# Mutational analysis of a nanobody modelled against a DUF551 protein

The target was a DUF551 domain-containing protein from Stenotrophomonas.

Target sequence: MSKESIEQRARELLAECARKIGQPEYAYHVGCGGDLDLEDQALIETLMVALTPQWQPIESAPKGQEVLVWRTDQGVFIAMIATPDMVMSESDIEECCLPEDFEEWYCEAWGWLEDDLRPTRWMPKPAEPEAV

Starting nanobody, numbered sequentially like the target: QVQLQESGGGLVQAGGSLRLSCAASGTIDDINRMGWYRQAPGKERELVAGINYYGETLYADSVKSRFTISRDNAKNTVYLQMNSLKPEDTAVYYCAAKEAHIPYARYWGQGTQVTVSS

Here is the predicted structure of the unmutated complex.
């Protein structure tokens, strides 16, 4: 899918939002490729990232939130970069003598993903479907 | 405390098979995963295969399709079926158990030697 095609899909999403809040002239402007101010351009670029289903280098992953990750011998799973206080008791933290700034990938199924278990790609977790 | 006892290592011809066993005992309620590591002389220890509480498995690329990890929950025992063995598989194999919340494996077996002759 081309960058221009992804941008048009992002514009259609913003146009739909504009229609829902009673701004049909703005919706037409956005949906037809009209010029955008800086705030709307930032929104469109953000939407384009969300519409681009591409794996990113693991080094760019956000911390403290669940994302989809991938490792060639594991496949796709959910993980987050966590700190000890998020998943360990205070007594376990003291016993392990971890560095003050320790952080590492963590997932429910495997726990901490140290060493050979670290994922190499990530992408945003998709939104949950609506209950209907 | 968790104790791990490996068995099943030995000498085998290339192309042959071995089955390793690792029996876990003690306070095993907190163990999130068990697995097998191996270390050849002069090399770093490497992950071979793992299995988690839910039965999901993972494998190193070098052993994928040839090795199978499985678990018998009633016996608290993990197995590694090693087929189509190659001389490159020669190593000491270690069973390890890890708690989800601790960022390293705290429990290790003593190791069992696997030797694959050409």
């Amino acid at each position: 899918m081309s960058k221009e095609s992804i941008e048009q899909r992002a514009r259609e999403l913003l146009a739909e939002c504009a229609r829902k809040i009673g701004q049909p002239e703005y919706a037409y402007h956005v949906g037809c490729g009209g010029d955008l101010d800086l705030e709307d351009q930032a929104l469109i670029e953000t939407l384009m990232v969300a519409l681009t289903p591409q794996w990113q280098p693991i080094e760019s992953a956000p911390k403290g939130q669940e994302v989809l990750v991938w490792r060639t011998d594991q496949g796709v799973f959910i993980a987050m970069i966590a700190t000890p206080d998020m998943v360990m008791s205070e007594s376990d933290i003291e016993e392990c003598c971890l560095p003050e700034d320790f952080e590492e990938w963590y997932c429910e199924a495997w726990g901490w993903l140290e060493d050979d278990l670290r994922p190499t790609r990530w992408m945003p977790k998709p939104a949950e479907p609506e209950a209907v | 405390q968790v104790q791990l006892q490996e068995s099943g290592g030995g000498l085998v011809q290339a192309g042959g098979s071995l089955r390793l066993s690792c029996a876990a005992s003690g306070t095993i309620d907190d163990i999130n995963r068990m697995g097998w590591y191996r270390q050849a002389p002069g090399k770093e220890r490497e992950l071979v295969a793992g299995i988690n509480y839910y039965g999901e498995t993972l494998y190193a690329d070098s052993v994928k399709s040839r090795f199978t990890i499985s678990r018998d929950n009633a016996k608290n025992t993990v197995y590694l079926q090693m087929n189509s063995l190659k001389p490159e598989d020669t190593a000491v194999y270690y069973c390890a158990a890890k708690e989800a919340h601790i960022p390293y494996a705290r429990y290790w077996g003593q190791g069992t030697q696997v030797t694959v002759s050409s």

Every structure and binding effect described here was computed rather than measured.

## 1. Gly50Tyr/Thr57Trp

Gly50Tyr/Thr57Trp, in CDR2, was a predicted gain for binding over the starting design. Gly50 had only grazed target Trp110, whereas tyrosine lay against both Trp110 and Leu117, plausibly filling space beside these hydrophobic residues. Position 57 remained peripheral. Binder Leu58 shifted from Trp110 to target Asp73 and Asp116. The mutations' effects could not be separated, and the pair became the incumbent, the best design so far.

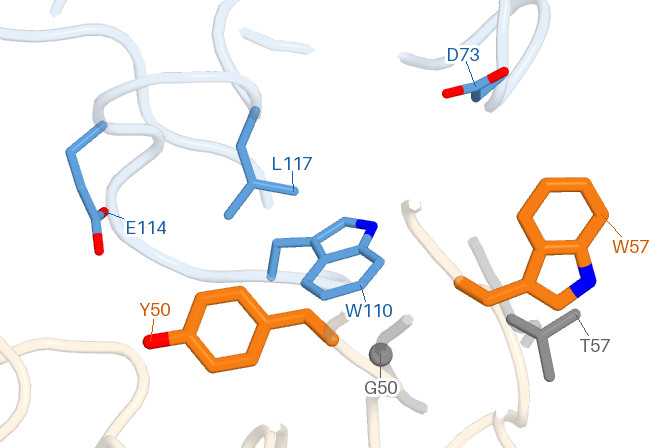
Gly50Tyr/Thr57Trp near target Asp73, Trp110 and Leu117, with old side chains gray, new ones orange and target residues blue. Dashes in these pictures mark polar contacts in a single prediction; the text counts only contacts that most of the models share.

## 2. Ala100Lys

The binder with Ala100Lys, in CDR3, was expected to bind more avidly than the incumbent. Alanine had offered only backbone hydrogen bonding with target Trp112. Lysine extended along target Tyr106 and Gly111 to Glu108, forming a salt bridge and a hydrogen bond to its backbone. A long, positive side chain evidently suited this acidic loop. Binder His101 also exchanged target Asp92 for hydrogen bonds to Tyr106 and the Val87 backbone. The mutation was carried forward.

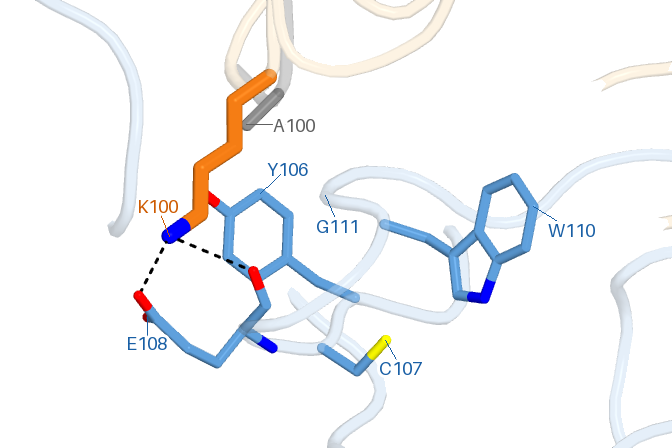
Ala100Lys beside target Tyr106, Glu108 and Gly111.

## 3. Asn52Trp/Leu58Tyr

The sequence containing Asn52Trp/Leu58Tyr bound with about unchanged tightness in the model. In CDR2, Asn52 had hydrogen-bonded to the backbone of target Ala109; tryptophan bonded to that of Trp110 instead and reached Leu117. Tyr58 kept target Asp116 and Leu117 but left Asp73, while binder Asn32 lost its hold on Ala109 and Trp110. New contacts may have offset those lost, and the incumbent stood.

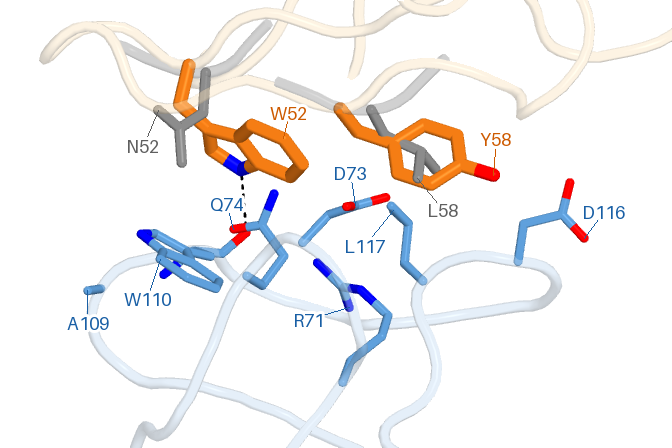
Asn52Trp/Leu58Tyr near target Asp73, Ala109, Trp110 and Leu117.

## 4. Leu58Val/Ile102Val

Leu58Val/Ile102Val was a computed loss for binding and was discarded. Both mutations shortened a hydrophobic side chain. Val58 retained target Leu117 but no longer reached Asp73 or Asp116. In CDR3, Ile102 had rested against Asp92 and Cys96 of a target helix, whereas valine met only Cys96. Reduced packing at either site could have accounted for the result.

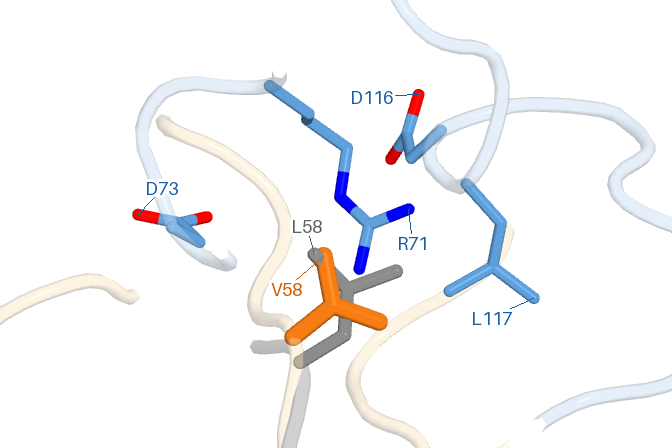
Leu58Val near target Asp73, Asp116 and Leu117.

## 5. Asn32Leu/Tyr54His

The binder with Asn32Leu/Tyr54His was expected to bind less avidly than the incumbent. In CDR1, leucine still met target Trp110 but lacked the amide with which Asn32 had hydrogen-bonded to the Ala109 backbone. In CDR2, histidine failed to maintain the contact of Tyr54 with Ala109. Both mutations thus withdrew from the same target loop residue, a possible cause of the decline, and neither was kept.

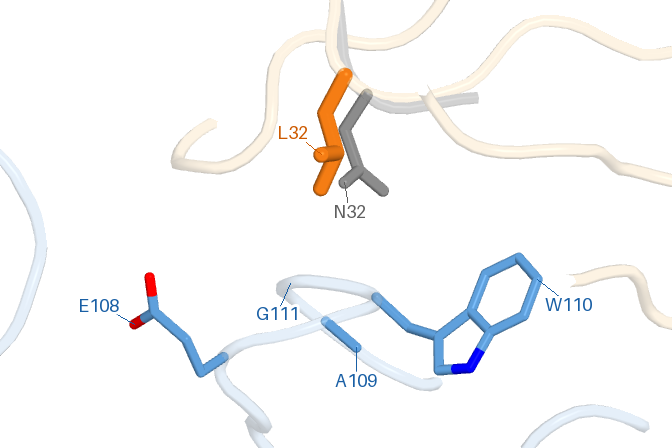
Asn32Leu beside target Ala109 and Trp110.

## 6. Asn32Lys/Trp57Met

The sequence containing Asn32Lys/Trp57Met bound more loosely in the prediction and was set aside. Lysine moved the hydrogen bond from the backbone of target Ala109 to that of Glu108, while lying against Ala109 and Trp110. Met57 was as peripheral as tryptophan had been. The cost may have been indirect, since binder Arg33 and Glu56 both lost hydrogen bonding to Trp110.

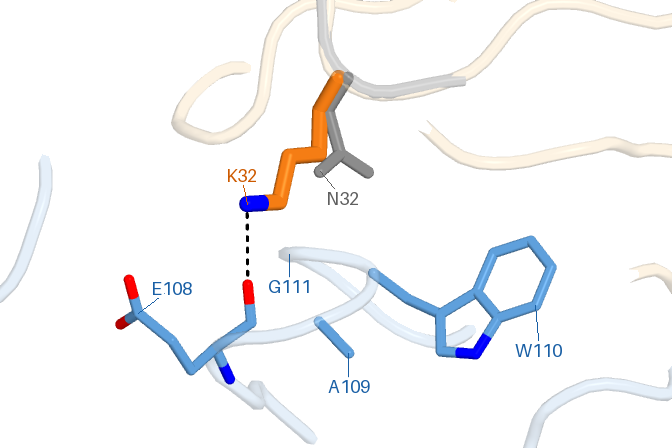
Asn32Lys beside target Glu108, Ala109 and Trp110.

## 7. His101Tyr/Pro103Met

His101Tyr/Pro103Met, in CDR3, was a large predicted loss for binding. Pro103 had nestled among target Met88, Leu98, Phe102 and Trp112; methionine retained only Phe102 and lay toward the acidic Glu104 and Glu114. Tyr101 replaced histidine's hydrogen bonds to target Val87 and Tyr106 with packing against Met88, Asp92 and Tyr106. Proline's compact, rigid ring probably suited the hydrophobic cluster better, although either mutation could have contributed. Both were rejected.

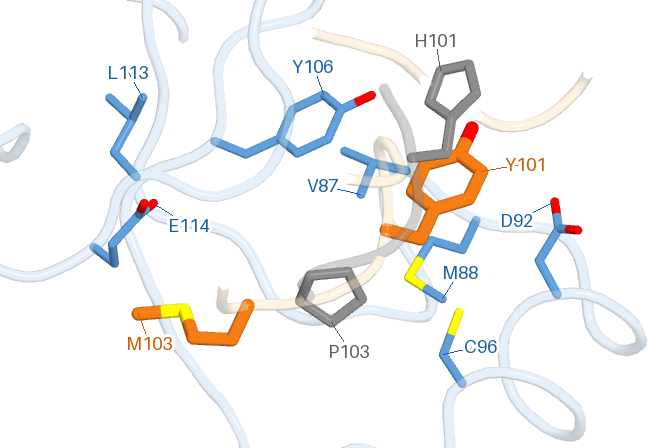
His101Tyr/Pro103Met near target Val87, Met88, Tyr106 and Glu114.

## 8. Asn52Thr/Arg106Asp

The binder with Asn52Thr/Arg106Asp was expected to bind far less avidly than the incumbent and was dropped. Threonine stayed against target Trp110 but lost the hydrogen bond to the Ala109 backbone. In CDR3, Arg106 had formed a salt bridge with target Glu95, whereas aspartate placed a negative charge near Glu114, which also lost its salt bridge with binder Arg33. Both repulsion and the missing hydrogen bond were plausible causes.

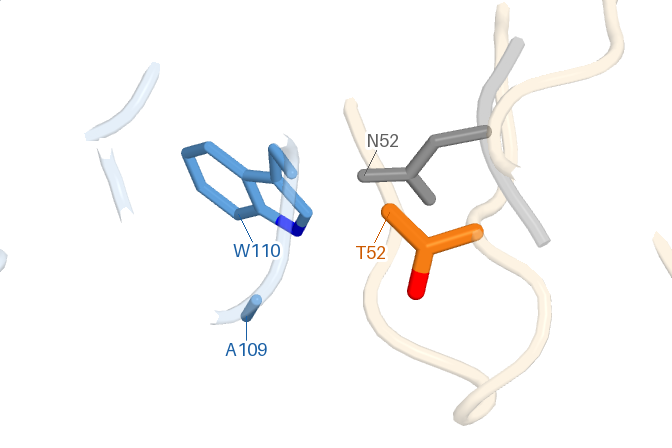
Asn52Thr beside target Ala109 and Trp110.

## 9. Lys100Arg/Pro103Tyr

The sequence containing Lys100Arg/Pro103Tyr bound much more loosely in the model and was not retained. Arginine preserved the salt bridge with target Glu108 but not lysine's contacts with Tyr106, Gly111 or the Glu108 backbone. Tyr103 kept target Phe102 and Trp112 and hydrogen-bonded to Glu104 and Arg118, yet left Met88 and Leu98. Binder Ile102 and Tyr104 also lost contacts with the target helix, suggesting that new polar bonds did not compensate for a poorly seated CDR3.

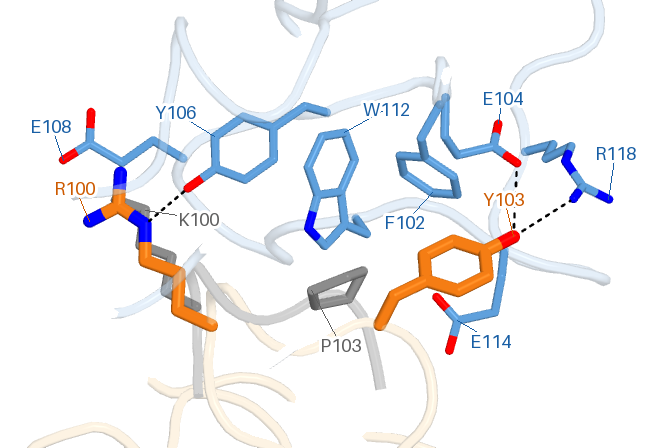
Lys100Arg/Pro103Tyr near target Phe102, Glu104, Glu108, Trp112 and Arg118.

## 10. Glu56Lys/Lys98Phe

Glu56Lys/Lys98Phe was a large computed loss for binding and was discarded. In CDR2, Lys56 remained against target Trp110 without glutamate's hydrogen bond. In CDR3, Lys98 had lain against target Glu114, which phenylalanine scarcely reached. Removing a positive charge beside this acid may have been costly, but binder Asn32 and Tyr54 also disengaged from Ala109, so the cause remained unresolved.

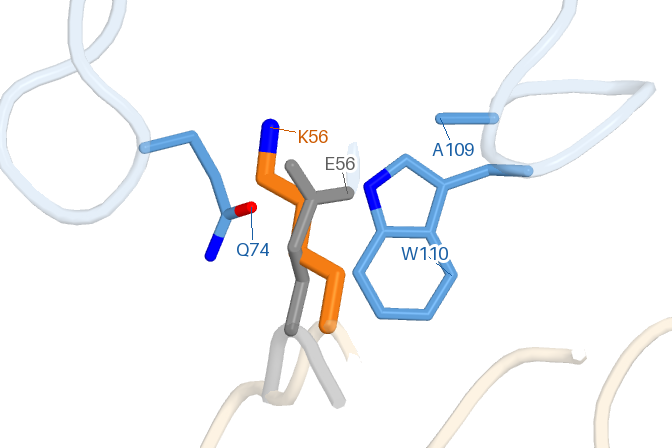
Glu56Lys near target Gln74, Ala109 and Trp110.

## 11. Tyr50Phe/Tyr104Phe

The binder with Tyr50Phe/Tyr104Phe was expected to bind about as avidly as the incumbent, which was retained. Each mutation removed a hydroxyl but preserved the ring's contact, with target Trp110 at position 50 and Cys96 at position 104. Neither hydroxyl therefore appeared necessary here. Binder His101 returned from target Val87 and Tyr106 to Asp92, suggesting that its hydrogen-bond partners could vary.

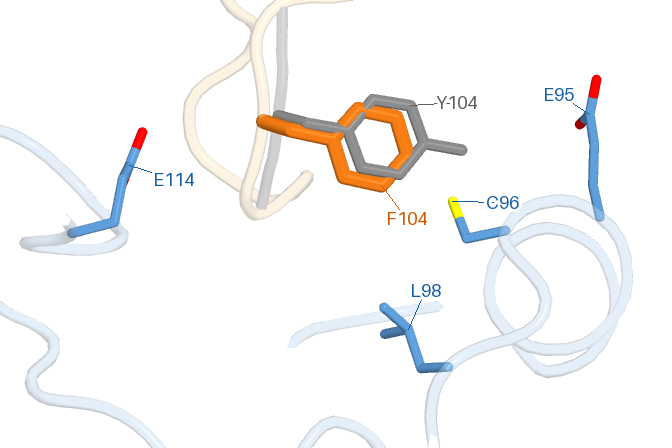
Tyr104Phe near target Glu95, Cys96 and Leu98.

## 12. Leu58Ile

The sequence containing Leu58Ile bound with essentially unchanged predicted tightness and was not adopted. Isoleucine kept leucine's contacts with target Asp73, Asp116 and Leu117 and added Arg71, while binder Glu56 lost its hydrogen bond to Trp110. The two isomers, alike in size and hydrophobicity, seemed interchangeable at this site.

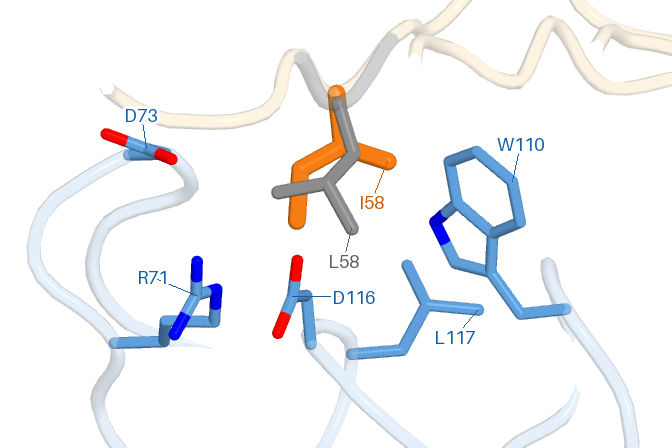
Leu58Ile among target Arg71, Asp73, Asp116 and Leu117.

## 13. Tyr50Phe/Leu58Ile

Tyr50Phe/Leu58Ile was binding-neutral in the prediction, leaving the incumbent in place. Phe50 only brushed target Trp110, while Ile58 turned from Asp73 and Asp116 toward Trp110 and kept Leu117. Isoleucine may have covered what the aromatic ring relinquished, as though the two positions shared one hydrophobic surface.

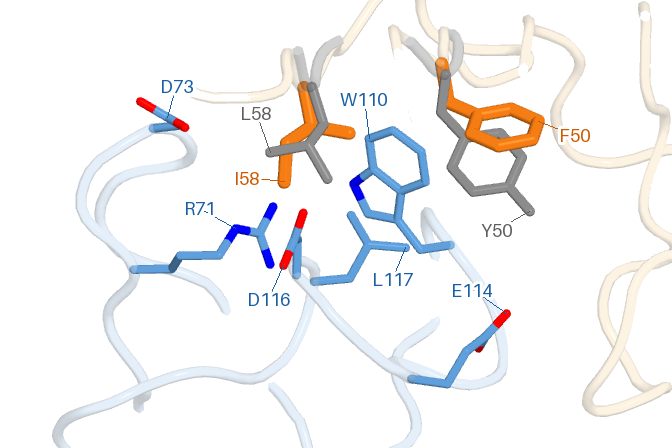
Tyr50Phe/Leu58Ile near target Trp110, Asp116 and Leu117.

## 14. Leu58Ile/Tyr104Arg

The binder with Leu58Ile/Tyr104Arg was expected to bind more avidly than the incumbent and replaced it. Ile58 left target Asp116 and lay against Asp73, Gln74, Trp110 and Leu117. Arg104 gave up tyrosine's contact with Cys96 and hydrogen-bonded through its own backbone to target Glu114. Binder Arg33 switched its salt bridge from Glu114 to Asp116 and gained Leu113 and Leu117.

Because Leu58Ile alone had been neutral, the gain probably came from Tyr104Arg or the combination. Arg104 formed no salt bridge itself, but its charge may have favored this rearrangement along the acidic loop.

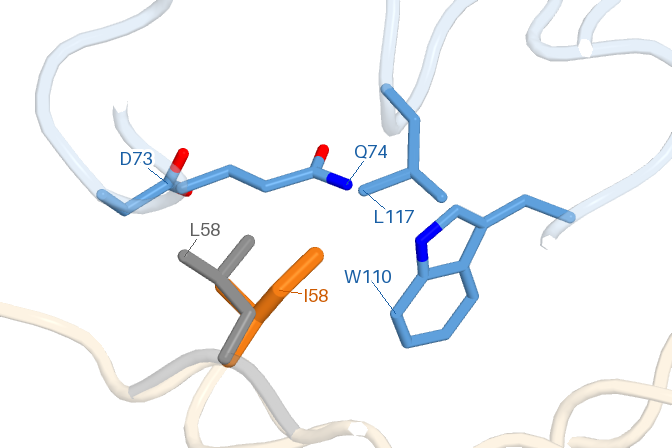
Leu58Ile near target Asp73, Gln74, Trp110 and Leu117, with the old binder laid onto the new pose.

## 15. Ile51Leu/Ile58His

The sequence containing Ile51Leu/Ile58His bound more loosely in the model and was rejected. In CDR2, position 51 lost an already marginal contact with target Trp110. Histidine hydrogen-bonded to target Asp73 and met Asp116 and Leu117, but abandoned Gln74 and Trp110. Binder Arg33 and framework Tyr37 both lost their bonds to Asp116, which may have outweighed the new polar contacts.

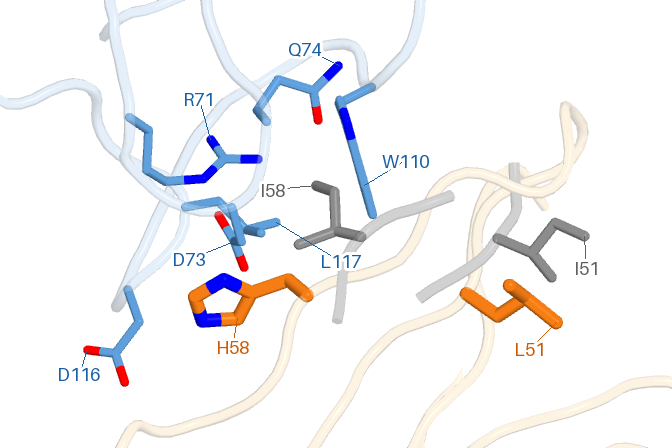
Ile51Leu/Ile58His near target Asp73, Trp110, Asp116 and Leu117.

## 16. Pro103Ile/Arg104Thr

Pro103Ile/Arg104Thr was a large predicted loss for binding and was discarded. The variant could not be placed reliably on the target, so its contacts offered no explanation. It removed both the proline seated among target Met88, Leu98, Phe102 and Trp112 and the arginine near Glu114. The result was consistent with the earlier proline replacements, although this mutation too was paired.

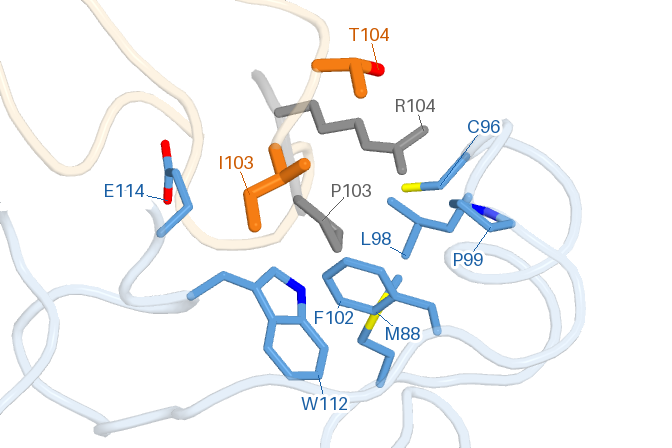
Pro103Ile/Arg104Thr with target Met88, Leu98, Phe102, Trp112 and Glu114.

## 17. Asn52Val/Tyr59Thr

The binder with Asn52Val/Tyr59Thr was expected to bind far less avidly than the incumbent and was not kept. Valine touched target Trp110 but could not hydrogen-bond to the Ala109 backbone, and binder Asn32 lost its bond there too. In the same CDR, Thr59 surrendered only a faint contact with target Asp73. Together with the threonine and tryptophan variants, this suggested that position 52 benefited from a side chain able to bond to the target backbone.

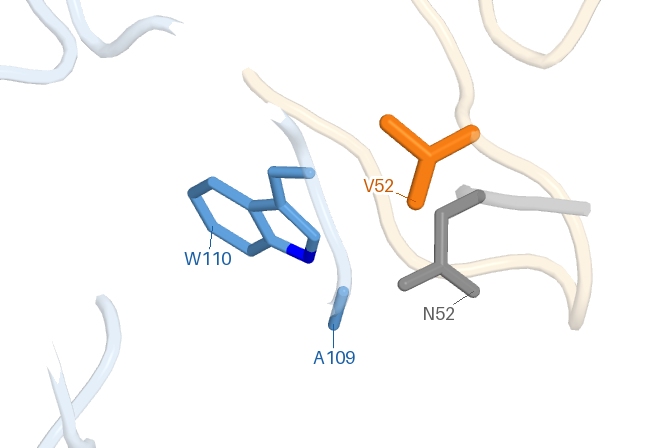
Asn52Val beside target Ala109 and Trp110.

## The final design and the target's preferences

The best design was variant 14, carrying Gly50Tyr/Thr57Trp/Leu58Ile/Ala100Lys/Tyr104Arg. It was predicted to bind far better than the starting nanobody, with moderate confidence in the modelled interface.

Final sequence: QVQLQESGGGLVQAGGSLRLSCAASGTIDDINRMGWYRQAPGKERELVAYINYYGEWIYADSVKSRFTISRDNAKNTVYLQMNSLKPEDTAVYYCAAKEKHIPRARYWGQGTQVTVSS

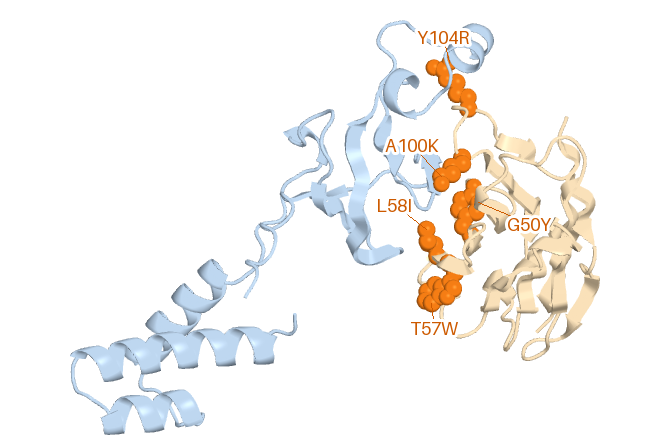
The final complex, with the target pale blue, the binder pale orange and side chains that differ from the start as orange spheres.

The predictions favored hydrophobic cover for target Trp110 and Leu117, supplied by an aromatic residue at binder position 50 and leucine or isoleucine at 58. They also favored binder Pro103 in the cluster of target Met88, Leu98, Phe102 and Trp112, with binder Ile102 against the adjoining helix. Binder Asn32 and Asn52 provided hydrogen bonds to the target's Ala109 backbone, and His101 bonded to Tyr106 and Trp112.

Positive charge was preferred along the target's acidic loops. Binder Lys100, the only improvement isolated by a single mutation, paired with Glu108. Binder Arg33, Lys98 and Arg106 formed salt bridges along the stretch from Glu114 to Asp116, with Arg104 alongside.

With the reservation that every unfavorable variant carried paired mutations, the predictions argued against replacing binder Pro103, shortening positions 58 and 102 together, placing small β-branched residues at 52, or removing or reversing positive charge near target Glu114.